# Reading a minibinder's interface with SsrA-binding protein

The target is SsrA-binding protein from Psychrobacter arcticus, which partners with tmRNA to rescue stalled bacterial ribosomes. The site is a patch of strands bearing nonpolar side chains, bordered by loops and helices that carry charged and polar groups.

Target sequence: MSKKSKKPENQICANKKARHEYFIEETFEAGLSLQGWEVKAIRAGKMTITEAYIIFRNNEAFLFGAHIQPLLSSSTHVSPDSIRTRKLLLNRREIEKLFGAVNQKGYACVPLSCYWKNSLVKCQIGLALGKKQHDKRKTLKDRDWERDKQRGFKKDLD

Our starting design, a helical minibinder of 83 residues: MEELLRQIVAAGEAGDREELRRLFAELGKRVKDLLEAQIVNDVAQAIDSREPDPEMDRLYLEEYKKVMREFRAARAAAEAANQ

Predicted structure:
């Protein structure tokens, strides 16, 4: 089944930006709940996750912001939702661990790659701490606030 | 908060990246919860770091708005349950 899993063809997409911008402390493998048209589009290489993140609600985990472009040959009956939030398939203990890390310890939970395994799409998920420059969450809020003040002053003076 | 999210989607539809930056900065000022602030920052960076695509930006930000409503509702319910 996955005898050739080391070949690039088993990988669907990767989030190289995430590995560059985060320190990845732990990874998990999740299933992904997909519609039939999405599976076909993924086989054609039409999935990207560079702007995707994992969110939690109602004790479930979801992949937000992953884009799957519909195939042109699809006789899509309803407008396919290319950016819909998709359910991740994880066991309860994994969801609780991930949620606890994100909710209590300030971790980010990000997708790192998607790949085929046993004819199913899997998503590698990482618990991550931001390492790109020191201006992640807190400083970004403070800096944007200060820049807005400065731009207001400039407009007034001119 | 709902008006600000609506304005964010509209700015994405208009392709107005400067307005999006302003609106996300304003959103960041109003958000005090660490989890919510993380999501705000992640989404703002994602939009700002890619090539402008008003159609895709609208779809992405509409989905973001929907998710933020649900996230806040779920967190508020959990806090009210207290345990």
């Amino acid at each position: 089944m996955s005898k050739k899993s080391k070949k690039p063809e088993n990988q669907i997409c990767a989030n190289k930006k995430a590995r560059h911008e985060y320190f990845i402390e732990e990874t998990f493998e999740a299933g992904l709940s997909l519609q039939g048209w999405e599976v076909k589009a993924i086989r054609a290489g039409k999935m990207t996750i560079t702007e995707a993140y994992i969110i939690f609600r109602n004790n479930e985990a979801f992949l937000f912001g992953a884009h799957i472009q519909p195939l042109l040959s699809s006789s899509t009956h309803v407008s396919p939702d290319s950016i819909r939030t998709r359910k991740l398939l994880l066991n309860r203990r994994e969801i609780e661990k991930l949620f606890g890390a994100v909710n209590q310890k300030g971790y980010a939970c990000v997708p790192l790659s998607c790949y085929w395994k046993n004819s199913l799409v899997k998503c590698q998920i990482g618990l991550a701490l931001g390492k790109k420059q020191h201006d992640k969450r807190k400083t970004l809020k403070d800096r944007d606030w200060e820049r807005d003040k400065q731009r207001g002053f400039k407009k007034d003076l001119d | 908060m709902e008006e600000l999210l609506r304005q964010i989607v509209a700015a994405g539809e208009a392709g107005d990246r400067e307005e999006l930056r302003r609106l996300f900065a304003e959103l960041g000022k109003r958000v005090k919860d660490l989890l919510e602030a993380q999501i705000v920052n992640d989404v703002a960076q994602a939009i700002d770091s890619r090539e402008p695509d008003p159609e895709m930006d609208r779809l992405y930000l509409e989905e973001y708005k929907k998710v933020m409503r649900e996230f806040r509702a779920a967190r508020a319910a959990a806090e009210a349950a207290n345990q």

The binder faces the site with its third and fourth helices. Every structure and outcome here is computed by a model rather than measured.

## Tyrosine 60 to phenylalanine

Hypothetically, would changing tyrosine 60 to phenylalanine make this binder worse or better at binding?

Prediction: Worse.

On the binder's fourth helix, Tyr60 rests against target Phe64, Gly65 and Ile83 and hydrogen-bonds to the backbone of Glu51. Phenylalanine keeps the ring but lacks the hydroxyl, so the missing bond is the likely cost, although the model cannot place this variant reliably. We keep the starting design.

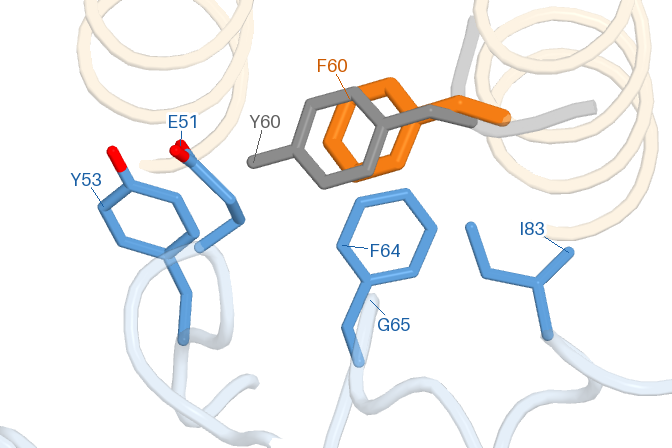
Tyrosine 60 to phenylalanine, with the old side chain gray, the new one orange, and target Glu51, Tyr53, Phe64, Gly65 and Ile83 blue. Dashes in these pictures mark polar contacts in a single prediction; the text counts only contacts that most of the models share.

## Arginine 50 to glutamate

In which direction does arginine 50 to glutamate push binding?

Prediction: Downward.

Arg50, in a binder loop, forms a salt bridge with target Glu51. The variant's pose is uncertain, but reversing the charge presumably turns attraction into repulsion. Arginine stays.

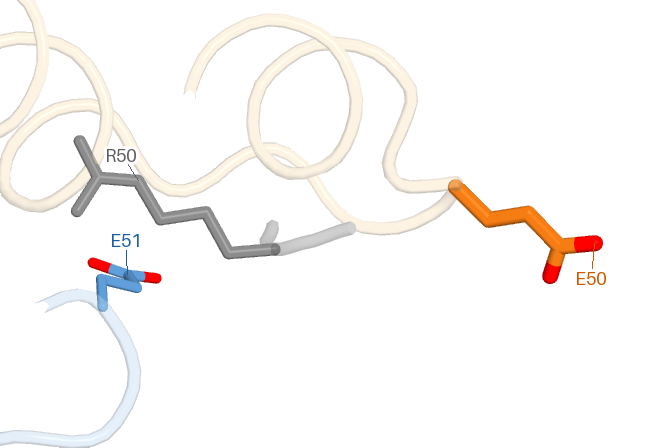
Arginine 50 to glutamate, overlaid on the earlier pose beside target Glu51.

## Glutamate 63 to lysine

For the glutamate 63 to lysine variant, which way does binding move, if at all?

Prediction: Downward; binding deteriorates.

Binder Glu63, on the fourth helix, lies near the like-charged target Asp81, so a positive charge might look attractive. But it also touches target Phe64 and Arg84 and hydrogen-bonds to both the backbone and side chain of Thr85. Lysine's side chain cannot accept hydrogen bonds, which may outweigh any charge benefit. No dependable pose emerges, and we set the mutation aside.

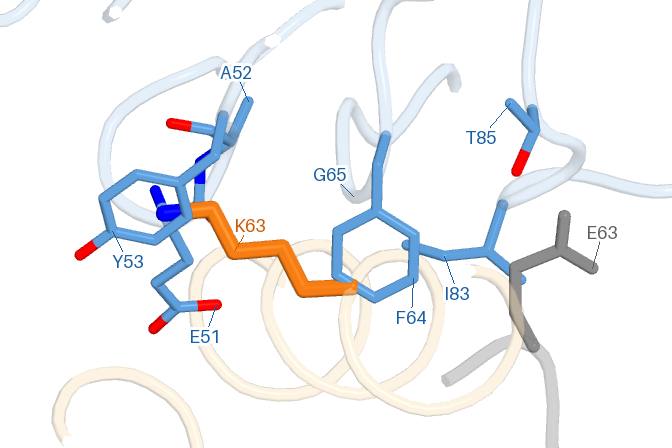
Glutamate 63 to lysine, overlaid on the earlier pose near target Glu51, Phe64, Ile83 and Thr85.

## Glutamate 63 to serine

Can you tell me whether binding gets worse or better with glutamate 63 to serine?

Prediction: Worse, most likely.

Serine can form hydrogen bonds, but it is probably too short to reach target Thr85 as glutamate does. The variant's placement is too uncertain to confirm this, and glutamate remains.

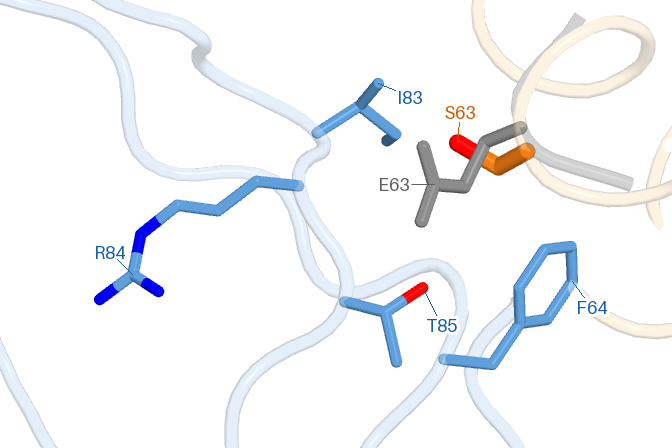
Glutamate 63 to serine, overlaid on the earlier pose with target Phe64, Ile83, Arg84 and Thr85.

## Glutamate 63 to glycine

How would you describe the impact of glutamate 63 to glycine on binding?

Prediction: Negative, most likely.

Glycine offers no side chain to target Phe64, Arg84 or Thr85, and it tends to loosen helices. Either effect could contribute, though we have no firm pose to inspect. The starting design is still the best design so far.

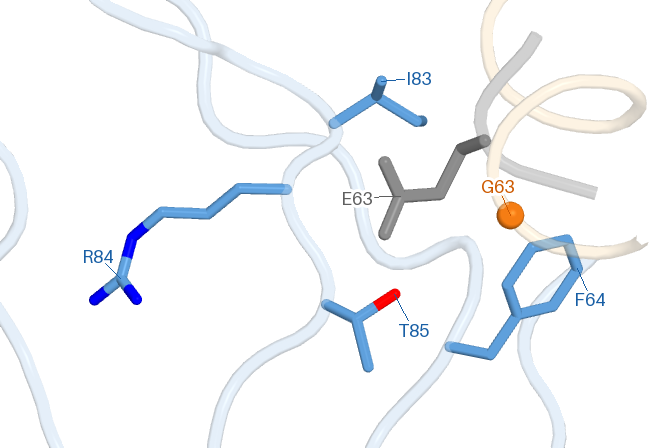
Glutamate 63 to glycine, overlaid on the earlier pose with target Phe64, Ile83, Arg84 and Thr85.

## Alanine 25 to histidine

Will the target be bound less tightly after we change alanine 25 to histidine?

Prediction: Yes, less tightly.

Ala25, on the binder's second helix, has no consistent contact with the target, and the variant cannot be positioned with confidence. The contacts do not explain this result. We retain alanine.

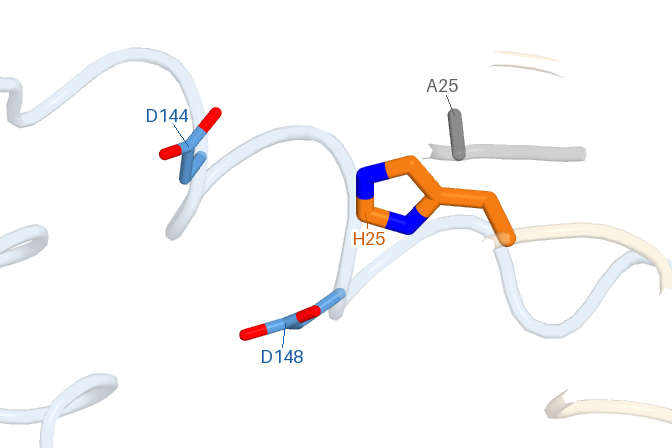
Alanine 25 to histidine, shown with target Asp144 and Asp148.

## Alanine 74 to lysine

Would alanine 74 to lysine make the binder worse or better at binding?

Prediction: Neither better nor worse.

On the fourth helix, binder Ala74 only grazes target Arg57 and Asn58. A long, charged side chain at this edge might simply point into solvent, but the variant's geometry is unresolved. The mutation is not carried forward.

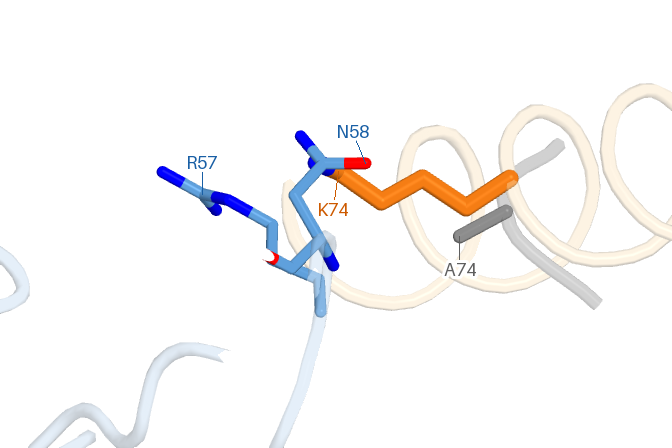
Alanine 74 to lysine, overlaid on the earlier pose near target Arg57 and Asn58.

## Isoleucine 39 to phenylalanine

In which direction does isoleucine 39 to phenylalanine push binding?

Prediction: Upward, by a large margin.

Ile39, on the binder's third helix, makes no lasting target contact, whereas Phe39 settles against target Ile55 and Phe64. The larger ring plausibly covers nonpolar strand surface that isoleucine cannot reach. The pose also shifts, and binder Leu34 now meets target Asn103, so the benefit may extend beyond the ring itself. This becomes the best design so far.

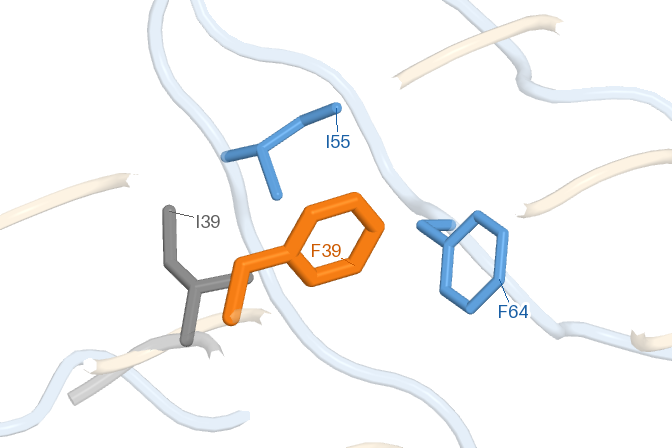
Isoleucine 39 to phenylalanine, shown with target Ile55 and Phe64.

## Glutamine 45 to histidine

With binder Phe39 in place, which way does glutamine 45 to histidine move binding, if at all?

Prediction: No real change in either direction.

Binder Gln45, on the third helix, only brushes target Glu21, while histidine leans against it and forms a hydrogen bond. Meanwhile, the salt bridge from binder Arg50 to target Glu51 disappears. Gain and loss may cancel, so always look beyond the mutated residue. We keep glutamine.

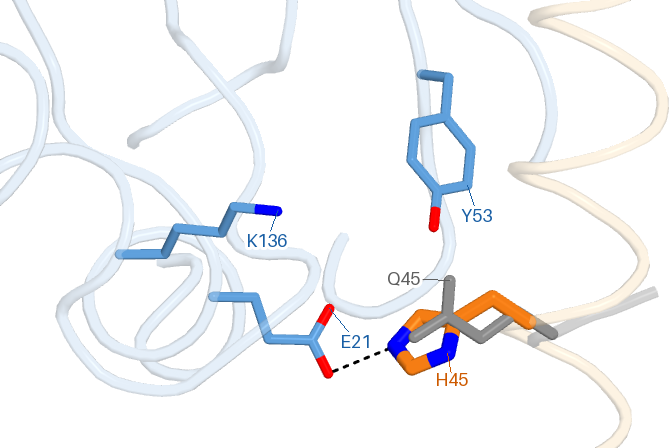
Glutamine 45 to histidine, shown with target Glu21, Tyr53 and Lys136.

## Glutamate 63 to isoleucine

Can you tell me whether binding gets worse or better with glutamate 63 to isoleucine?

Prediction: Far worse, most likely.

In the Phe39 design, binder Glu63 touches target Phe64, Ile83 and Arg84 and still hydrogen-bonds to Thr85. Isoleucine supplies nonpolar bulk but cannot make those bonds, and the model finds no convincing placement. Lysine, serine, glycine and isoleucine all fall short, suggesting that this position needs both reach and a hydrogen-bond acceptor. Glutamate stays.

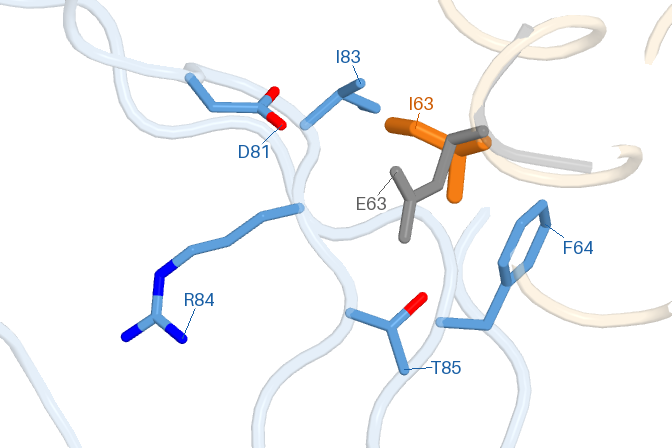
Glutamate 63 to isoleucine, overlaid on the earlier pose with target Phe64, Asp81, Ile83, Arg84 and Thr85.

## Phenylalanine 71 to methionine

How would you describe the impact of phenylalanine 71 to methionine on binding?

Prediction: Positive, most likely.

Phe71, on the binder's fourth helix, makes only glancing contact with target Phe56 and Arg57. Methionine instead nestles against target Ile55, and binder Val67 gains contact with target Thr85. A flexible chain may fit this nonpolar surface better than a rigid ring. Met71 joins Phe39 in the best design so far.

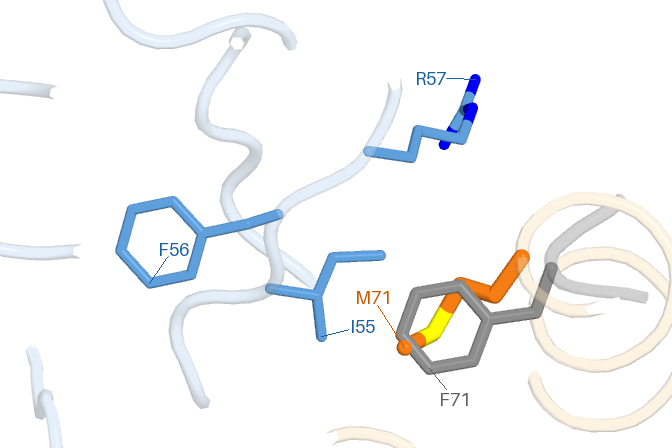
Phenylalanine 71 to methionine, shown with target Ile55, Phe56 and Arg57.

## Leucine 34 to asparagine

Will the target be bound less tightly after we change leucine 34 to asparagine?

Prediction: No, more tightly.

Binder Leu34, on the third helix, lies against Asn103 in a target helix. Asparagine preserves that contact and adds a hydrogen bond to the Asn103 backbone, so an amide seems to suit this polar spot. Farther along, binder Gln45 gains a hydrogen bond to target Glu21, and binder Ala46 gains contact with target Glu51; these may also help. We carry Asn34 forward.

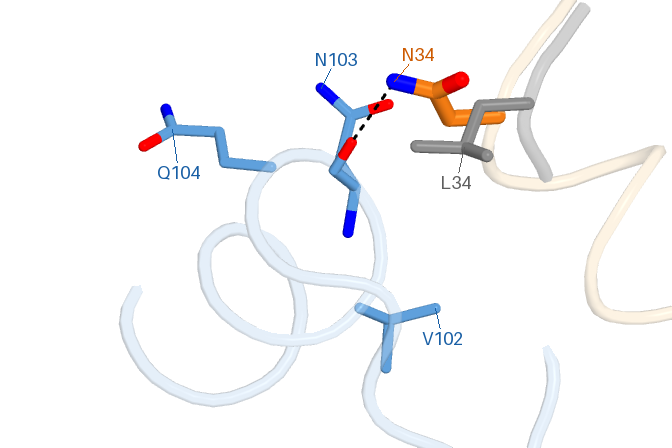
Leucine 34 to asparagine, shown with target Val102, Asn103 and Gln104.

## Glutamine 38 to phenylalanine

Hypothetically, would glutamine 38 to phenylalanine make binding worse or better?

Prediction: Much worse.

Gln38, on the binder's third helix, now sits against target Val102 and Ala108. Such nonpolar neighbors might seem to invite a ring, but there may be too little room for one. Without a trustworthy pose for the variant, crowding remains an inference. We retain glutamine.

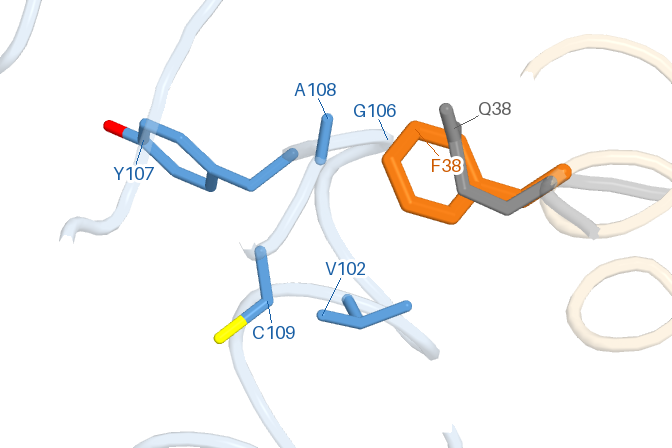
Glutamine 38 to phenylalanine, overlaid on the earlier pose near target Val102, Gly106, Tyr107 and Ala108.

## Methionine 71 to tyrosine

In which direction does methionine 71 to tyrosine push binding?

Prediction: Downward.

Tyrosine trades methionine's contact with target Ile55 for one with target Arg57, and binder Val67 loses touch with target Thr85. Both rings tried here lie toward Arg57, supporting the idea that reaching Ile55 matters more than size. Methionine stays.

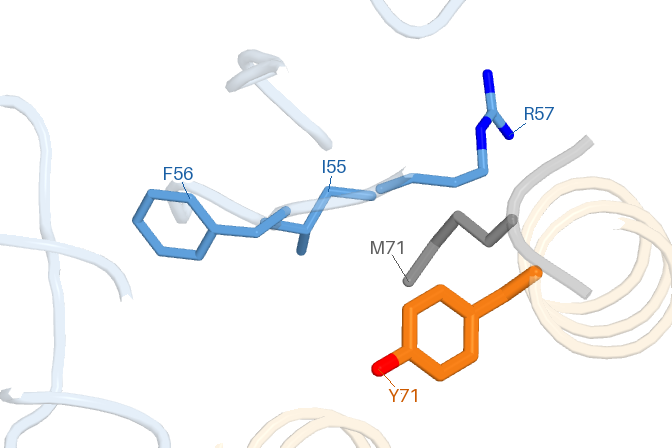
Methionine 71 to tyrosine, shown with target Ile55, Phe56 and Arg57.

## Alanine 46 to glutamine

For the alanine 46 to glutamine variant, what is the direction of any change in binding?

Prediction: No appreciable change.

Binder Ala46, on the third helix, already contacts target Glu51 and Tyr53. Glutamine keeps both and adds a hydrogen bond to Tyr53. Perhaps that bond only repays the cost of ordering a flexible side chain and stripping away its water. We keep alanine.

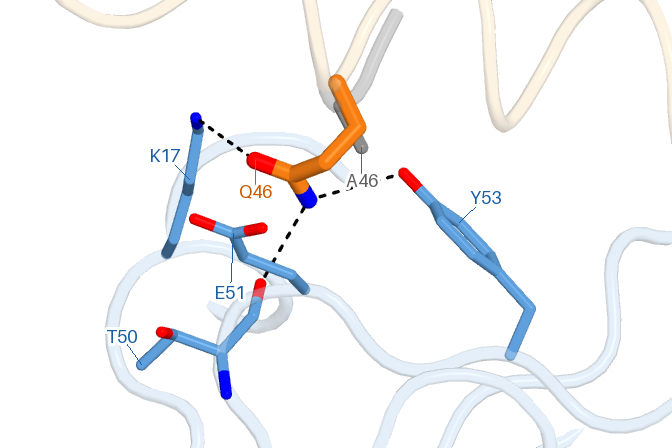
Alanine 46 to glutamine, shown with target Lys17, Thr50, Glu51 and Tyr53.

## What does this target want from a binder?

The best design overall combines isoleucine 39 to phenylalanine, phenylalanine 71 to methionine and leucine 34 to asparagine. It is predicted to bind far better than the start, and its interface is modelled with confidence.

Final sequence: MEELLRQIVAAGEAGDREELRRLFAELGKRVKDNLEAQFVNDVAQAIDSREPDPEMDRLYLEEYKKVMREMRAARAAAEAANQ

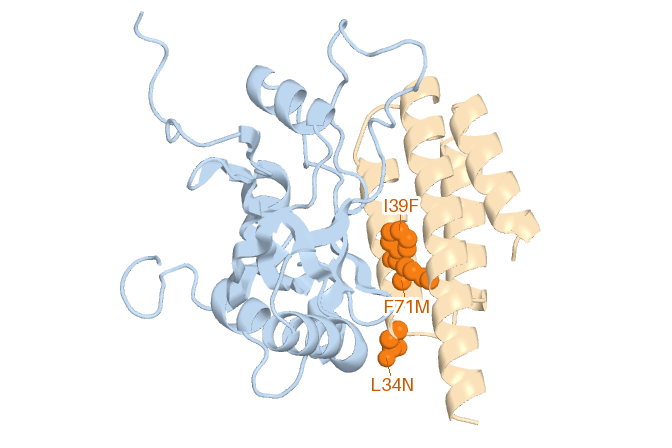
The final complex, with the target pale blue, the binder pale orange, and side chains that differ from the start as orange spheres.

The predictions favor nonpolar cover over target Ile55 and Phe64, supplied by an aromatic ring at binder position 39 and a flexible methionine at 71, alongside Val67.

Around that center, they favor well-placed polar groups on the binder: an amide at 34 for the backbone of target Asn103, a tyrosine hydroxyl at 60 for the backbone of target Glu51, a positive charge at 50 for that same glutamate's side chain, and glutamate at 63 for target Thr85.

They argue against phenylalanine at binder position 38, aromatic rings at 71, histidine at 25, a negative charge at 50, removing the hydroxyl at 60, and replacing Glu63 merely because a like charge lies nearby. Histidine at 45, glutamine at 46 and lysine at 74 bring no predicted advantage, even where a new hydrogen bond appears.